# Fitting a nanobody to the RhuM protein

How do you cover an oily patch that has charges scattered through it? Burying nonpolar side chains is generally favorable, but taking water away from a charged group costs energy unless a suitable partner replaces it. The target here, the RhuM protein from Bacteroidales, poses this problem on a largely helical surface.

Target sequence: MKRGIIIIENKTVSVTGNEVWMTATEIAGLFHAGVPAVNAAIKAVRKSDVLNDYEVCRYMRLENGLHADVYALEIIIPIAFRLNTYCTHVFRRWWKTEKYGRKL

Starting nanobody (VHH): QVQLVESGGGLVQPGGSLRLSCAASGSLSSFDLVGWYRQAPGEQRESVASMITERFIRYADSVKGRFTISRDNAKNTVALQMNSLKPEDTAVYYCHAARFTAADIQAYWGQGTQVTVSS

Modelled complex:
């Protein structure tokens, strides 16, 4: 199964694949945050009742053969706003640029 | 306070097309997520299409290939082009917008517009 992930390297954010699906551990690695903080943020975002849970949260078989909960971009972006790390600041700057579609 | 107003609903025959439009009283460029939900009688409201950016768009499986969401920040509108309509698409369609903050997700909803697909 192919899933997209977000990578931050040297202040550059990139997204692989068509649809982003990342585990809590992968999100923690992305933002350089603790897994408990990421799990708490996921819980808080999902309780907002603004997102359609069945479209942004899935239980998926990963490439290593293990199954895990994975979360879509709609969950990951708000987490970056709730956590305060160097990497979340890098991500938020990228997101602002991506949202406005800067060209020229 | 931002208000969202839908238009473009109506009665259409199966196989037909409709274009829904959502106008915002405030700046849509401030929103991180825009989308369309629908609710048929006796059913729960479901997401139809959502857009974080023009690059990151999600559709419900039931509408993929038939519906297209688009956004015009200069005109402060979001649209849903609905082609090859089926009776199952009959519902009230709601415009939705959300802004992500450190404290919460601020969400706004339109009043809804009725779409009826019937011969």
């Amino acid at each position: 199964m192919k899933r997209g992930i977000i990578i931050i390297e040297n202040k550059t954010v990139s997204v692989t694949g068509n649809e982003v699906w990342m585990t809590a551990t992968e999100i923690a690695g992305l933002f350089h945050a603790g897994v408990p903080a990421v799990n708490a943020a996921i819980k808080a975002v999902r309780k907002s009742d603004v997102l359609n849970d069945y479209e942004v949260c899935r239980y998926m078989r990963l490439e290593n053969g293990l199954h895990a909960d994975v979360y879509a971009l709609e969950i990951i972006i708000p987490i970056a706003f709730r956590l305060n790390t160097y990497c979340t600041h890098v991500f938020r700057r990228w997101w602002k640029t991506e949202k406005y579609g800067r060209k020229l | 306070q931002v208000q969202l107003v839908e238009s473009g609903g109506g009665l259409v025959q199966p196989g037909g097309s409709l274009r829904l439009s959502c106008a915002a009283s405030g700046s849509l460029s401030s929103f991180d997520l825009v989308g369309w939900y629908r609710q048929a009688p006796g059913e729960q409201r479901e997401s139809v299409a959502s857009m974080i950016t023009e690059r990151f768009i999600r559709y419900a499986d039931s509408v993929k290939g038939r519906f297209t969401i688009s956004r015009d920040n200069a005109k402060n509108t979001v649209a849903l082009q609905m082609n090859s309509l089926k009776p199952e698409d009959t519902a009230v369609y709601y415009c939705h917008a959300a802004r992500f903050t450190a404290a919460d997700i601020q969400a706004y909803w339109g009043q809804g517009t009725q779409v009826t697909v019937s011969s």

Every structure and binding effect described here is computed, and none has been measured. Residues are numbered sequentially along each chain, without an antibody numbering scheme. Each round mutates the parent sequence, meaning the best binder so far, whose three variable loops are CDR1, CDR2 and CDR3.

## CDR2 and the flanking loops

Q: Suppose p.Arg55Val were present in CDR2. Would the nanobody become a poorer binder?

A: Yes, it is predicted to be poorer, and the parent sequence stays. Binder Arg55 hydrogen-bonds to the backbone of target Val15, whereas valine finds no lasting partner. New contacts from binder Ser30 and Ala98 do not compensate. Reaching that backbone probably takes a long side chain that donates hydrogen bonds.

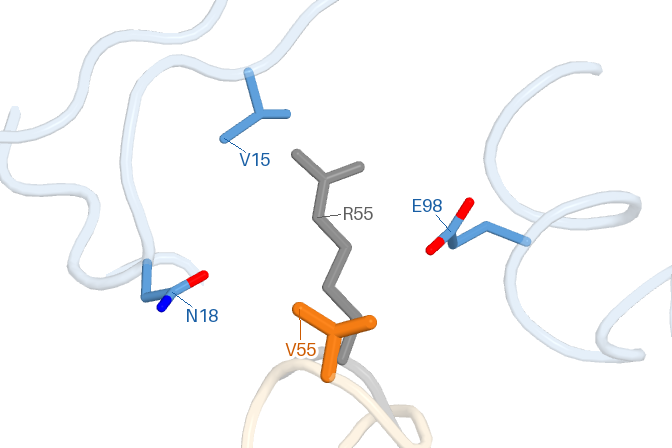
The p.Arg55Val site, with the old side chain gray, the new one orange, and target Val15, Asn18 and Glu98 blue. The close-ups each come from a single predicted structure, whose polar contacts are dashed; a bond that most other predictions lack is treated as absent in the text.

Q: Is p.Ile52Val, in CDR2, affinity-enhancing, affinity-reducing or affinity-neutral?

A: It is modelled as roughly neutral and is not kept. Binder Ile52 rests against target Leu73, Glu74, Ile77 and Trp95, while the shorter valine retains only Trp95. This position apparently tolerates a smaller nonpolar side chain.

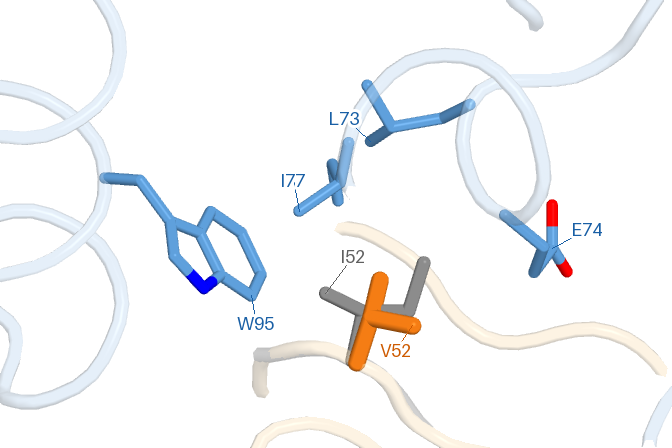
The p.Ile52Val site with target Leu73, Glu74, Ile77 and Trp95.

Q: Gain, loss or no change from p.Arg55Tyr in CDR2 with p.Ile105Asn in CDR3?

A: A predicted loss, so both are dropped. Binder Tyr55 hydrogen-bonds to target Arg102 instead of the Val15 backbone. Binder Asn105 stays against target Ser48 and bonds to the Asp49 backbone, but gives up isoleucine's packing with Val50 and Pro78. The new polar contacts may be a poor exchange, though either mutation could be responsible.

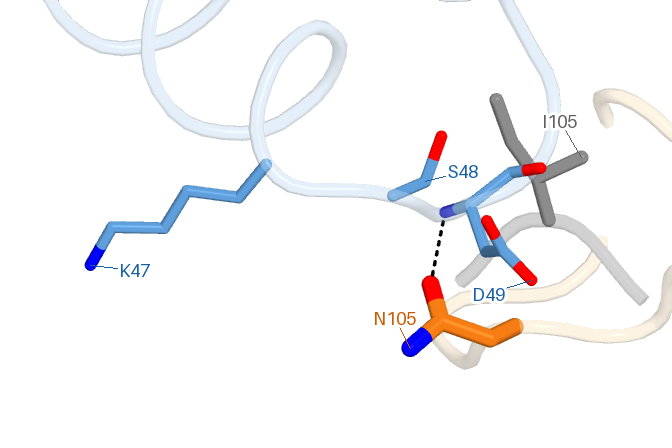
The p.Ile105Asn site with target Lys47, Ser48 and Asp49, the old binder overlaid on the new pose.

Q: How would you characterise the impact of p.Ser29Ala in CDR1 and p.Thr53Ser in CDR2 on the bound state?

A: The modelled bound state is stabilised, and this becomes the parent sequence. Binder Ala29 still lies against target Tyr100 and adds a backbone hydrogen bond to it. Binder Ser53 loses threonine's contact with target Trp95, but stays against Glu98 and now hydrogen-bonds to it. Smaller side chains may let these polar groups align, although neither mutation can be credited alone.

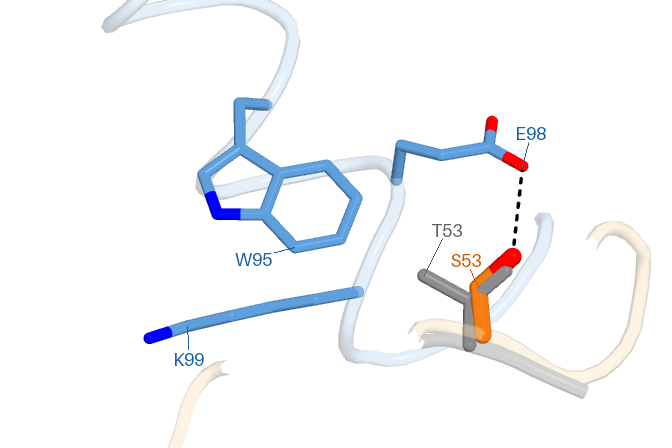
The p.Thr53Ser site with target Trp95, Glu98 and Lys99.

## Around target Leu73 and Glu74

Q: Suppose CDR2 carried p.Phe56Val. Would binding be poorer?

A: Yes, poorer binding is predicted, and the mutation is discarded. Binder Phe56 spans target Val15, Leu73, Trp94 and Glu98, while valine reaches only Leu73. The bond from binder Ser53 to target Glu98 also goes. A short, branched side chain seems unable to stand in for a broad ring here.

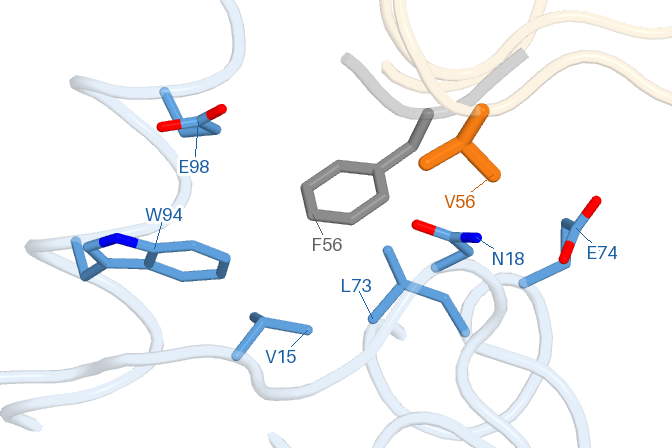
The p.Phe56Val site with target Val15, Leu73, Trp94 and Glu98.

Q: Does p.Phe56His, paired with p.Ala107Leu in CDR3, enhance affinity, reduce it or leave it alone?

A: Computed affinity is about the same, so the parent sequence stands. Of phenylalanine's partners, binder His56 keeps only target Leu73, but it adds a hydrogen bond to Glu74. Binder Leu107 merely grazes target Ser48 and Val50, where alanine sits against Val50. Histidine's ring and bond, or a new salt bridge from binder Arg55 to target Glu98, may offset the lost packing.

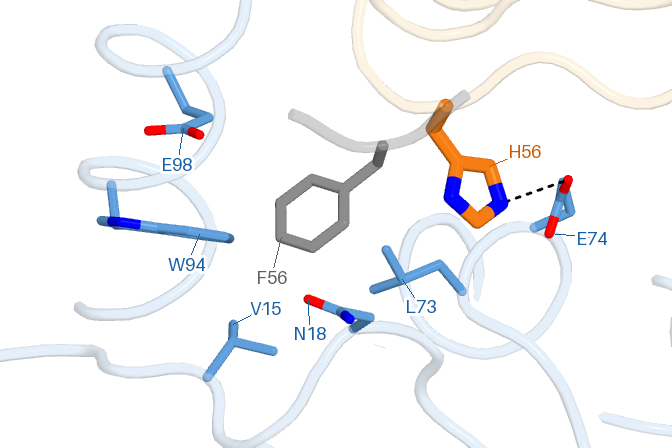
The p.Phe56His site with target Val15, Leu73, Glu74 and Trp94.

Q: Gain, loss or no change from p.Ile52Asp in CDR2?

A: A loss is predicted, and isoleucine stays. Binder Asp52 still meets target Leu73, Ile77 and Trp95, but brings a negative charge close to Glu74. Since valine is tolerated with less packing, the likely trouble is a carboxylate buried among nonpolar groups and beside another acid.

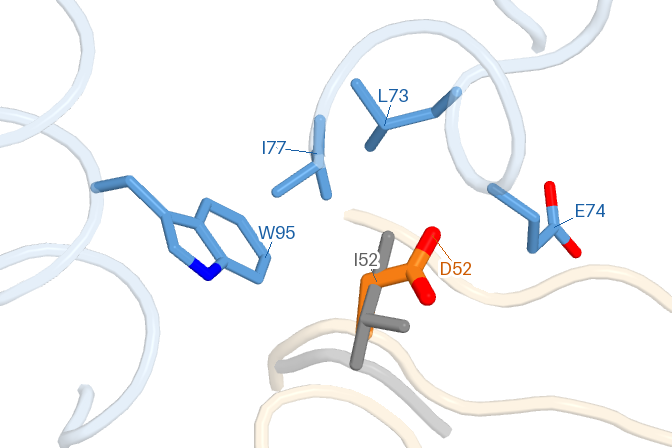
The p.Ile52Asp site with target Leu73, Glu74, Ile77 and Trp95.

## CDR1 and the far end of CDR2

Q: How do p.Asp32Ser and p.Leu33Ile, together in CDR1, affect the bound state?

A: It is destabilised in the prediction, and neither is kept. Binder Ser32 still touches target Trp95 but lacks aspartate's hydrogen bond to it and salt bridge with Lys99. Binder Ile33 settles against target Glu74, which leucine only brushes. Losing polar bonds with little in return could explain the result, but the isoleucine may contribute too.

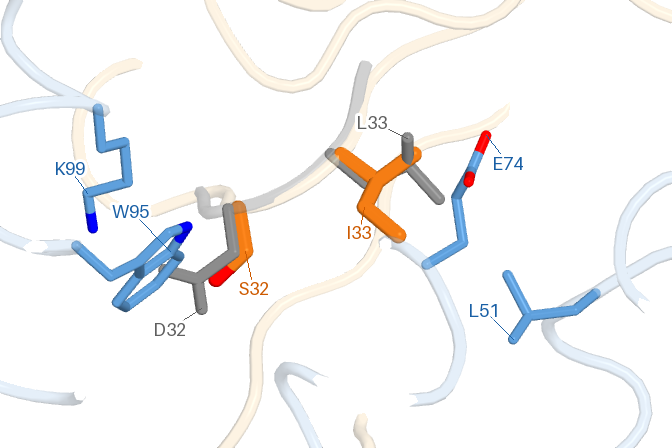
The p.Asp32Ser and p.Leu33Ile sites with target Leu51, Glu74, Trp95 and Lys99.

Q: Suppose p.Phe31Trp were present in CDR1. Would this make a poorer binder?

A: No, it is expected to be about as good, and the parent sequence is retained. Either ring only skims target Lys99, so the extra bulk probably has little to act on.

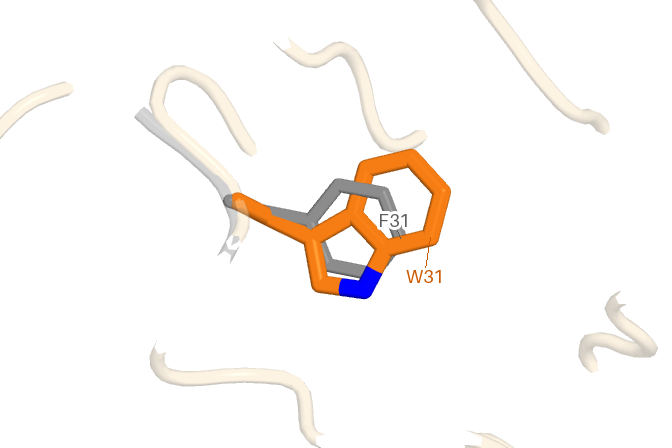
The p.Phe31Trp site, with no target residue near enough to draw.

Q: How would you categorise p.Arg58Leu in CDR2 with p.Ile105Pro in CDR3: affinity-enhancing, reducing or neutral?

A: The pair is predicted to reduce affinity and is set aside. Binder Arg58 forms salt bridges with target Glu19 and Glu74, whereas leucine simply leans on Glu19. Binder Pro105 keeps target Val50 but loses Pro78. Both the missing charge and proline's constraint on the loop are plausible causes.

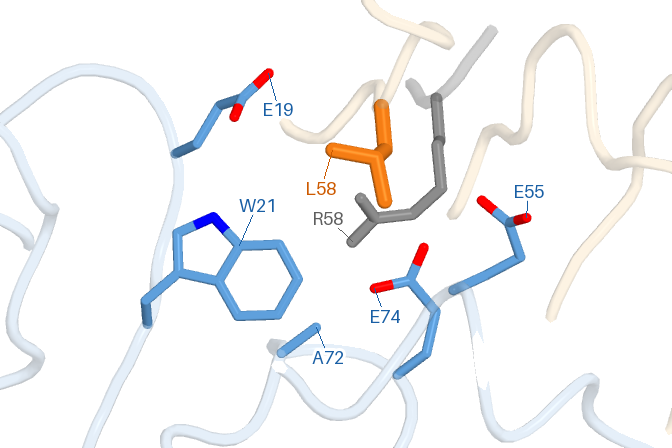
The p.Arg58Leu site with target Glu19, Glu55 and Glu74.

Q: Gain, loss or no change from p.Ile57Lys in CDR2?

A: A large predicted gain, and lysine joins the parent sequence. Neither side chain holds a persistent contact with the target. Elsewhere, binder Ala29 gains a backbone hydrogen bond to target Lys99, while target Glu98 loses its bond with binder Ser53 and its packing with binder Phe56. These contacts do not explain so large an effect.

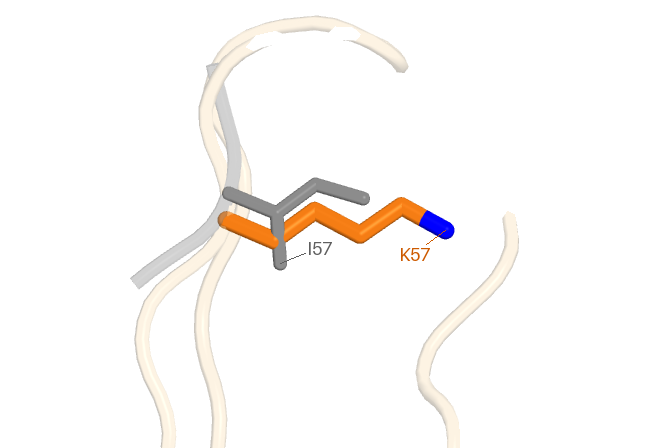
The p.Ile57Lys site, with no target residue near enough to draw.

Q: What does p.Leu33Val, in CDR1, do to the bound state?

A: The computed bound state is strongly destabilised, so leucine remains. Binder Leu33 lightly touches target Leu51, and valine is just as marginal against Glu74. The contacts offer little explanation. Valine and the earlier isoleucine both branch next to the backbone, which might disturb the loop's shape.

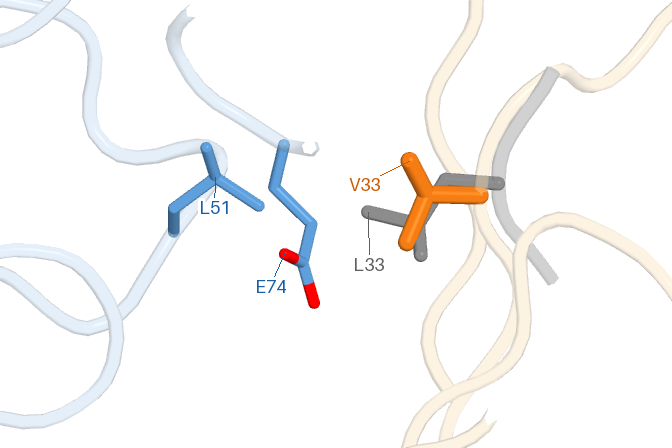
The p.Leu33Val site with target Leu51 and Glu74.

Q: Suppose this round introduces p.Arg58Tyr in CDR2. Would the nanobody bind less well?

A: Yes, far less well by prediction, and arginine stays. In this parent sequence, binder Arg58 lies along target Glu55, bonds to its backbone and forms a salt bridge with Glu74. Tyrosine retains only packing against Glu74. As with leucine, a neutral side chain seems a poor match for this acidic patch.

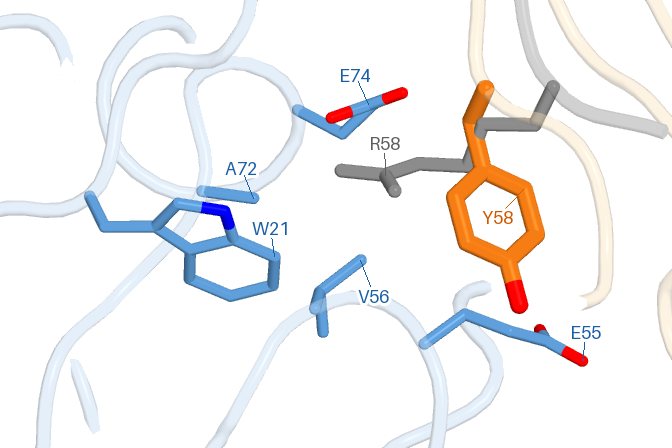
The p.Arg58Tyr site with target Trp21, Glu55 and Glu74.

## Around target Pro78 and the adjoining surface

Q: Are p.Phe56Tyr in CDR2 and p.Phe100Gly in CDR3 jointly affinity-enhancing, reducing or neutral?

A: They are predicted to be strongly affinity-reducing and are dropped. In the parent sequence, binder Phe56 contacts target Val15 and Leu73, and binder Phe100 covers target Ile77, Pro78 and Phe81. The mutant cannot be placed reliably, so its contacts are unknown. Stripping the ring from position 100 is a plausible cause, but this round does not isolate it.

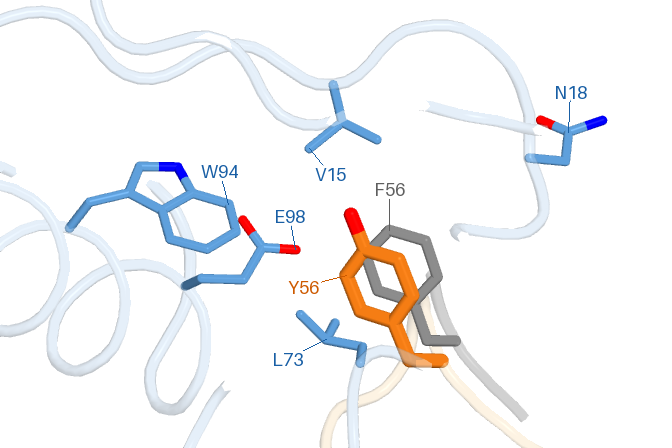
The p.Phe56Tyr site with target Val15, Leu73 and Trp94.

Q: Gain, loss or no change from p.Asp104Glu with p.Ile105Val, both in CDR3?

A: A computed loss, so neither carries forward. Either acid at binder position 104 hardly reaches target Arg82, and binder Val105 meets target Val50 and Pro78 just as isoleucine does. Valine may fill the space less well, but the contacts leave the cause open.

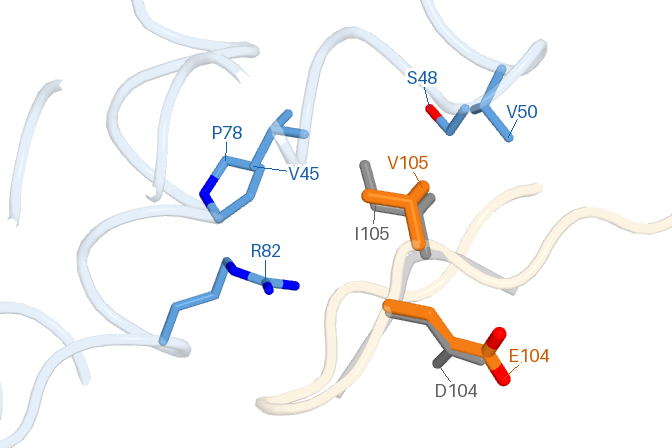
The p.Asp104Glu and p.Ile105Val sites with target Val50, Pro78 and Arg82.

Q: How would you characterise the bound state after p.Asp32Trp in CDR1 and p.Ile52Leu in CDR2?

A: It is predicted to be stabilised, and both enter the parent sequence. Binder Asp32 offers a hydrogen bond to target Trp95 and a salt bridge with Lys99. Tryptophan instead nestles against target Leu51, Ile77, Pro78 and Trp95 and bonds to the Glu74 backbone. Binder Leu52 keeps target Leu73 and Trp95 and adds Glu74 and Ile77. Broader nonpolar burial probably outweighs the lost polar contacts, though each mutation's share is unknown.

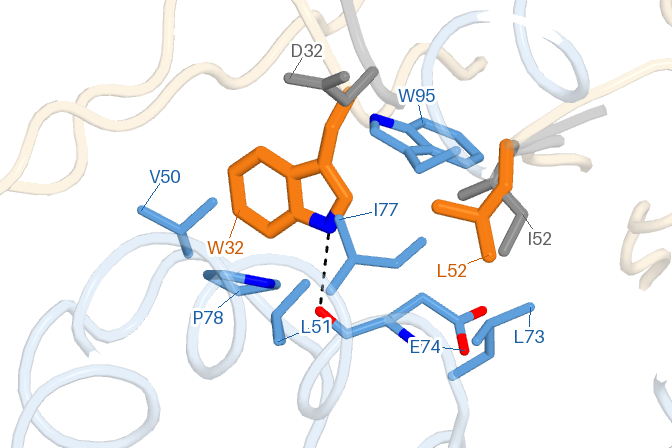
The p.Asp32Trp and p.Ile52Leu sites with target Leu51, Leu73, Glu74, Ile77, Pro78 and Trp95.

Q: Suppose CDR2 carried p.Phe56Gln and p.Arg58His. Would binding be poorer?

A: Yes, much poorer in the prediction, and neither is kept. Binder Gln56 abandons target Val15, Leu73, Trp94 and Glu98 for a hydrogen bond to Glu74. Binder His58 loses the bond to the target Glu55 backbone and swaps the Glu74 salt bridge for a hydrogen bond. The nanobody also shifts on the target. The new bonds apparently cannot replace aromatic packing and charge pairing together.

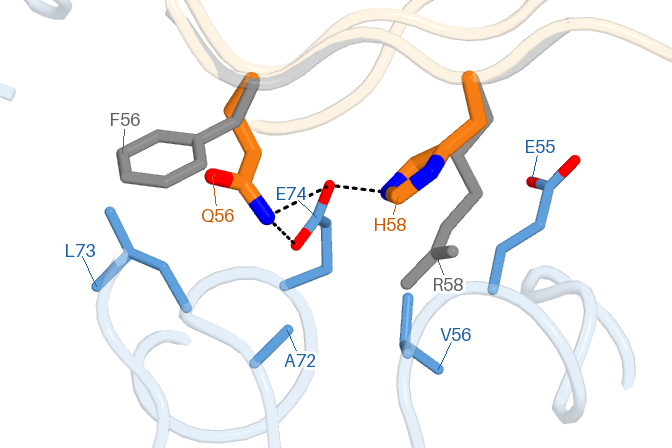
The p.Phe56Gln and p.Arg58His sites with target Glu55, Leu73 and Glu74, the old binder overlaid on the new pose.

## The whole interface

The best design carries p.Ser29Ala, p.Asp32Trp, p.Ile52Leu, p.Thr53Ser and p.Ile57Lys. It is predicted to bind far better than the starting nanobody, and its interface is modelled with confidence.

Final sequence: QVQLVESGGGLVQPGGSLRLSCAASGSLASFWLVGWYRQAPGEQRESVASMLSERFKRYADSVKGRFTISRDNAKNTVALQMNSLKPEDTAVYYCHAARFTAADIQAYWGQGTQVTVSS

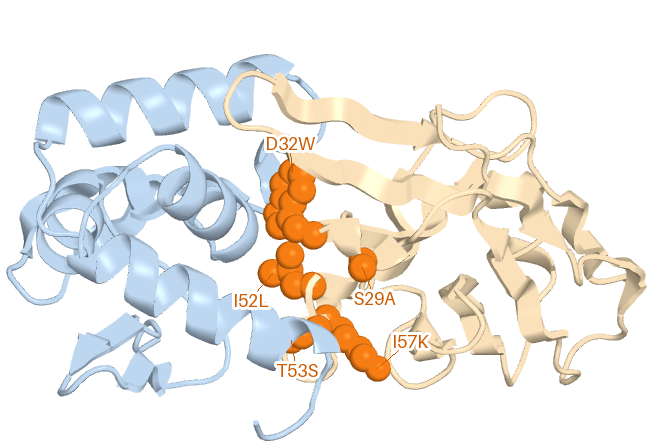
The final complex, with the target pale blue, the binder pale orange and side chains that differ from the start as orange spheres.

The predictions favor broad nonpolar coverage of the target's helices. Binder Trp32, Leu52 and Phe100 converge around target Ile77, while binder Ile105 covers target Val45, Ser48 and Val50. Position 56 appears to want a ring: phenylalanine spans target Val15, Leu73 and Trp94, and histidine is tolerated in one paired change.

Around this core, they favor binder Arg55 reaching the target Val15 backbone and binder Arg58 pairing with target Glu74. The small binder residues Ala29 and Ser53 are favored as a pair. Binder Lys57 and Leu33 also matter greatly, despite little or no direct contact.

The predictions argue against an acid at binder position 52, neutral replacements for Arg55 or Arg58, and valine at 33 or 56. Shrinking binder Phe100 or Ile105 also looks unfavorable, although that evidence comes only from paired mutations.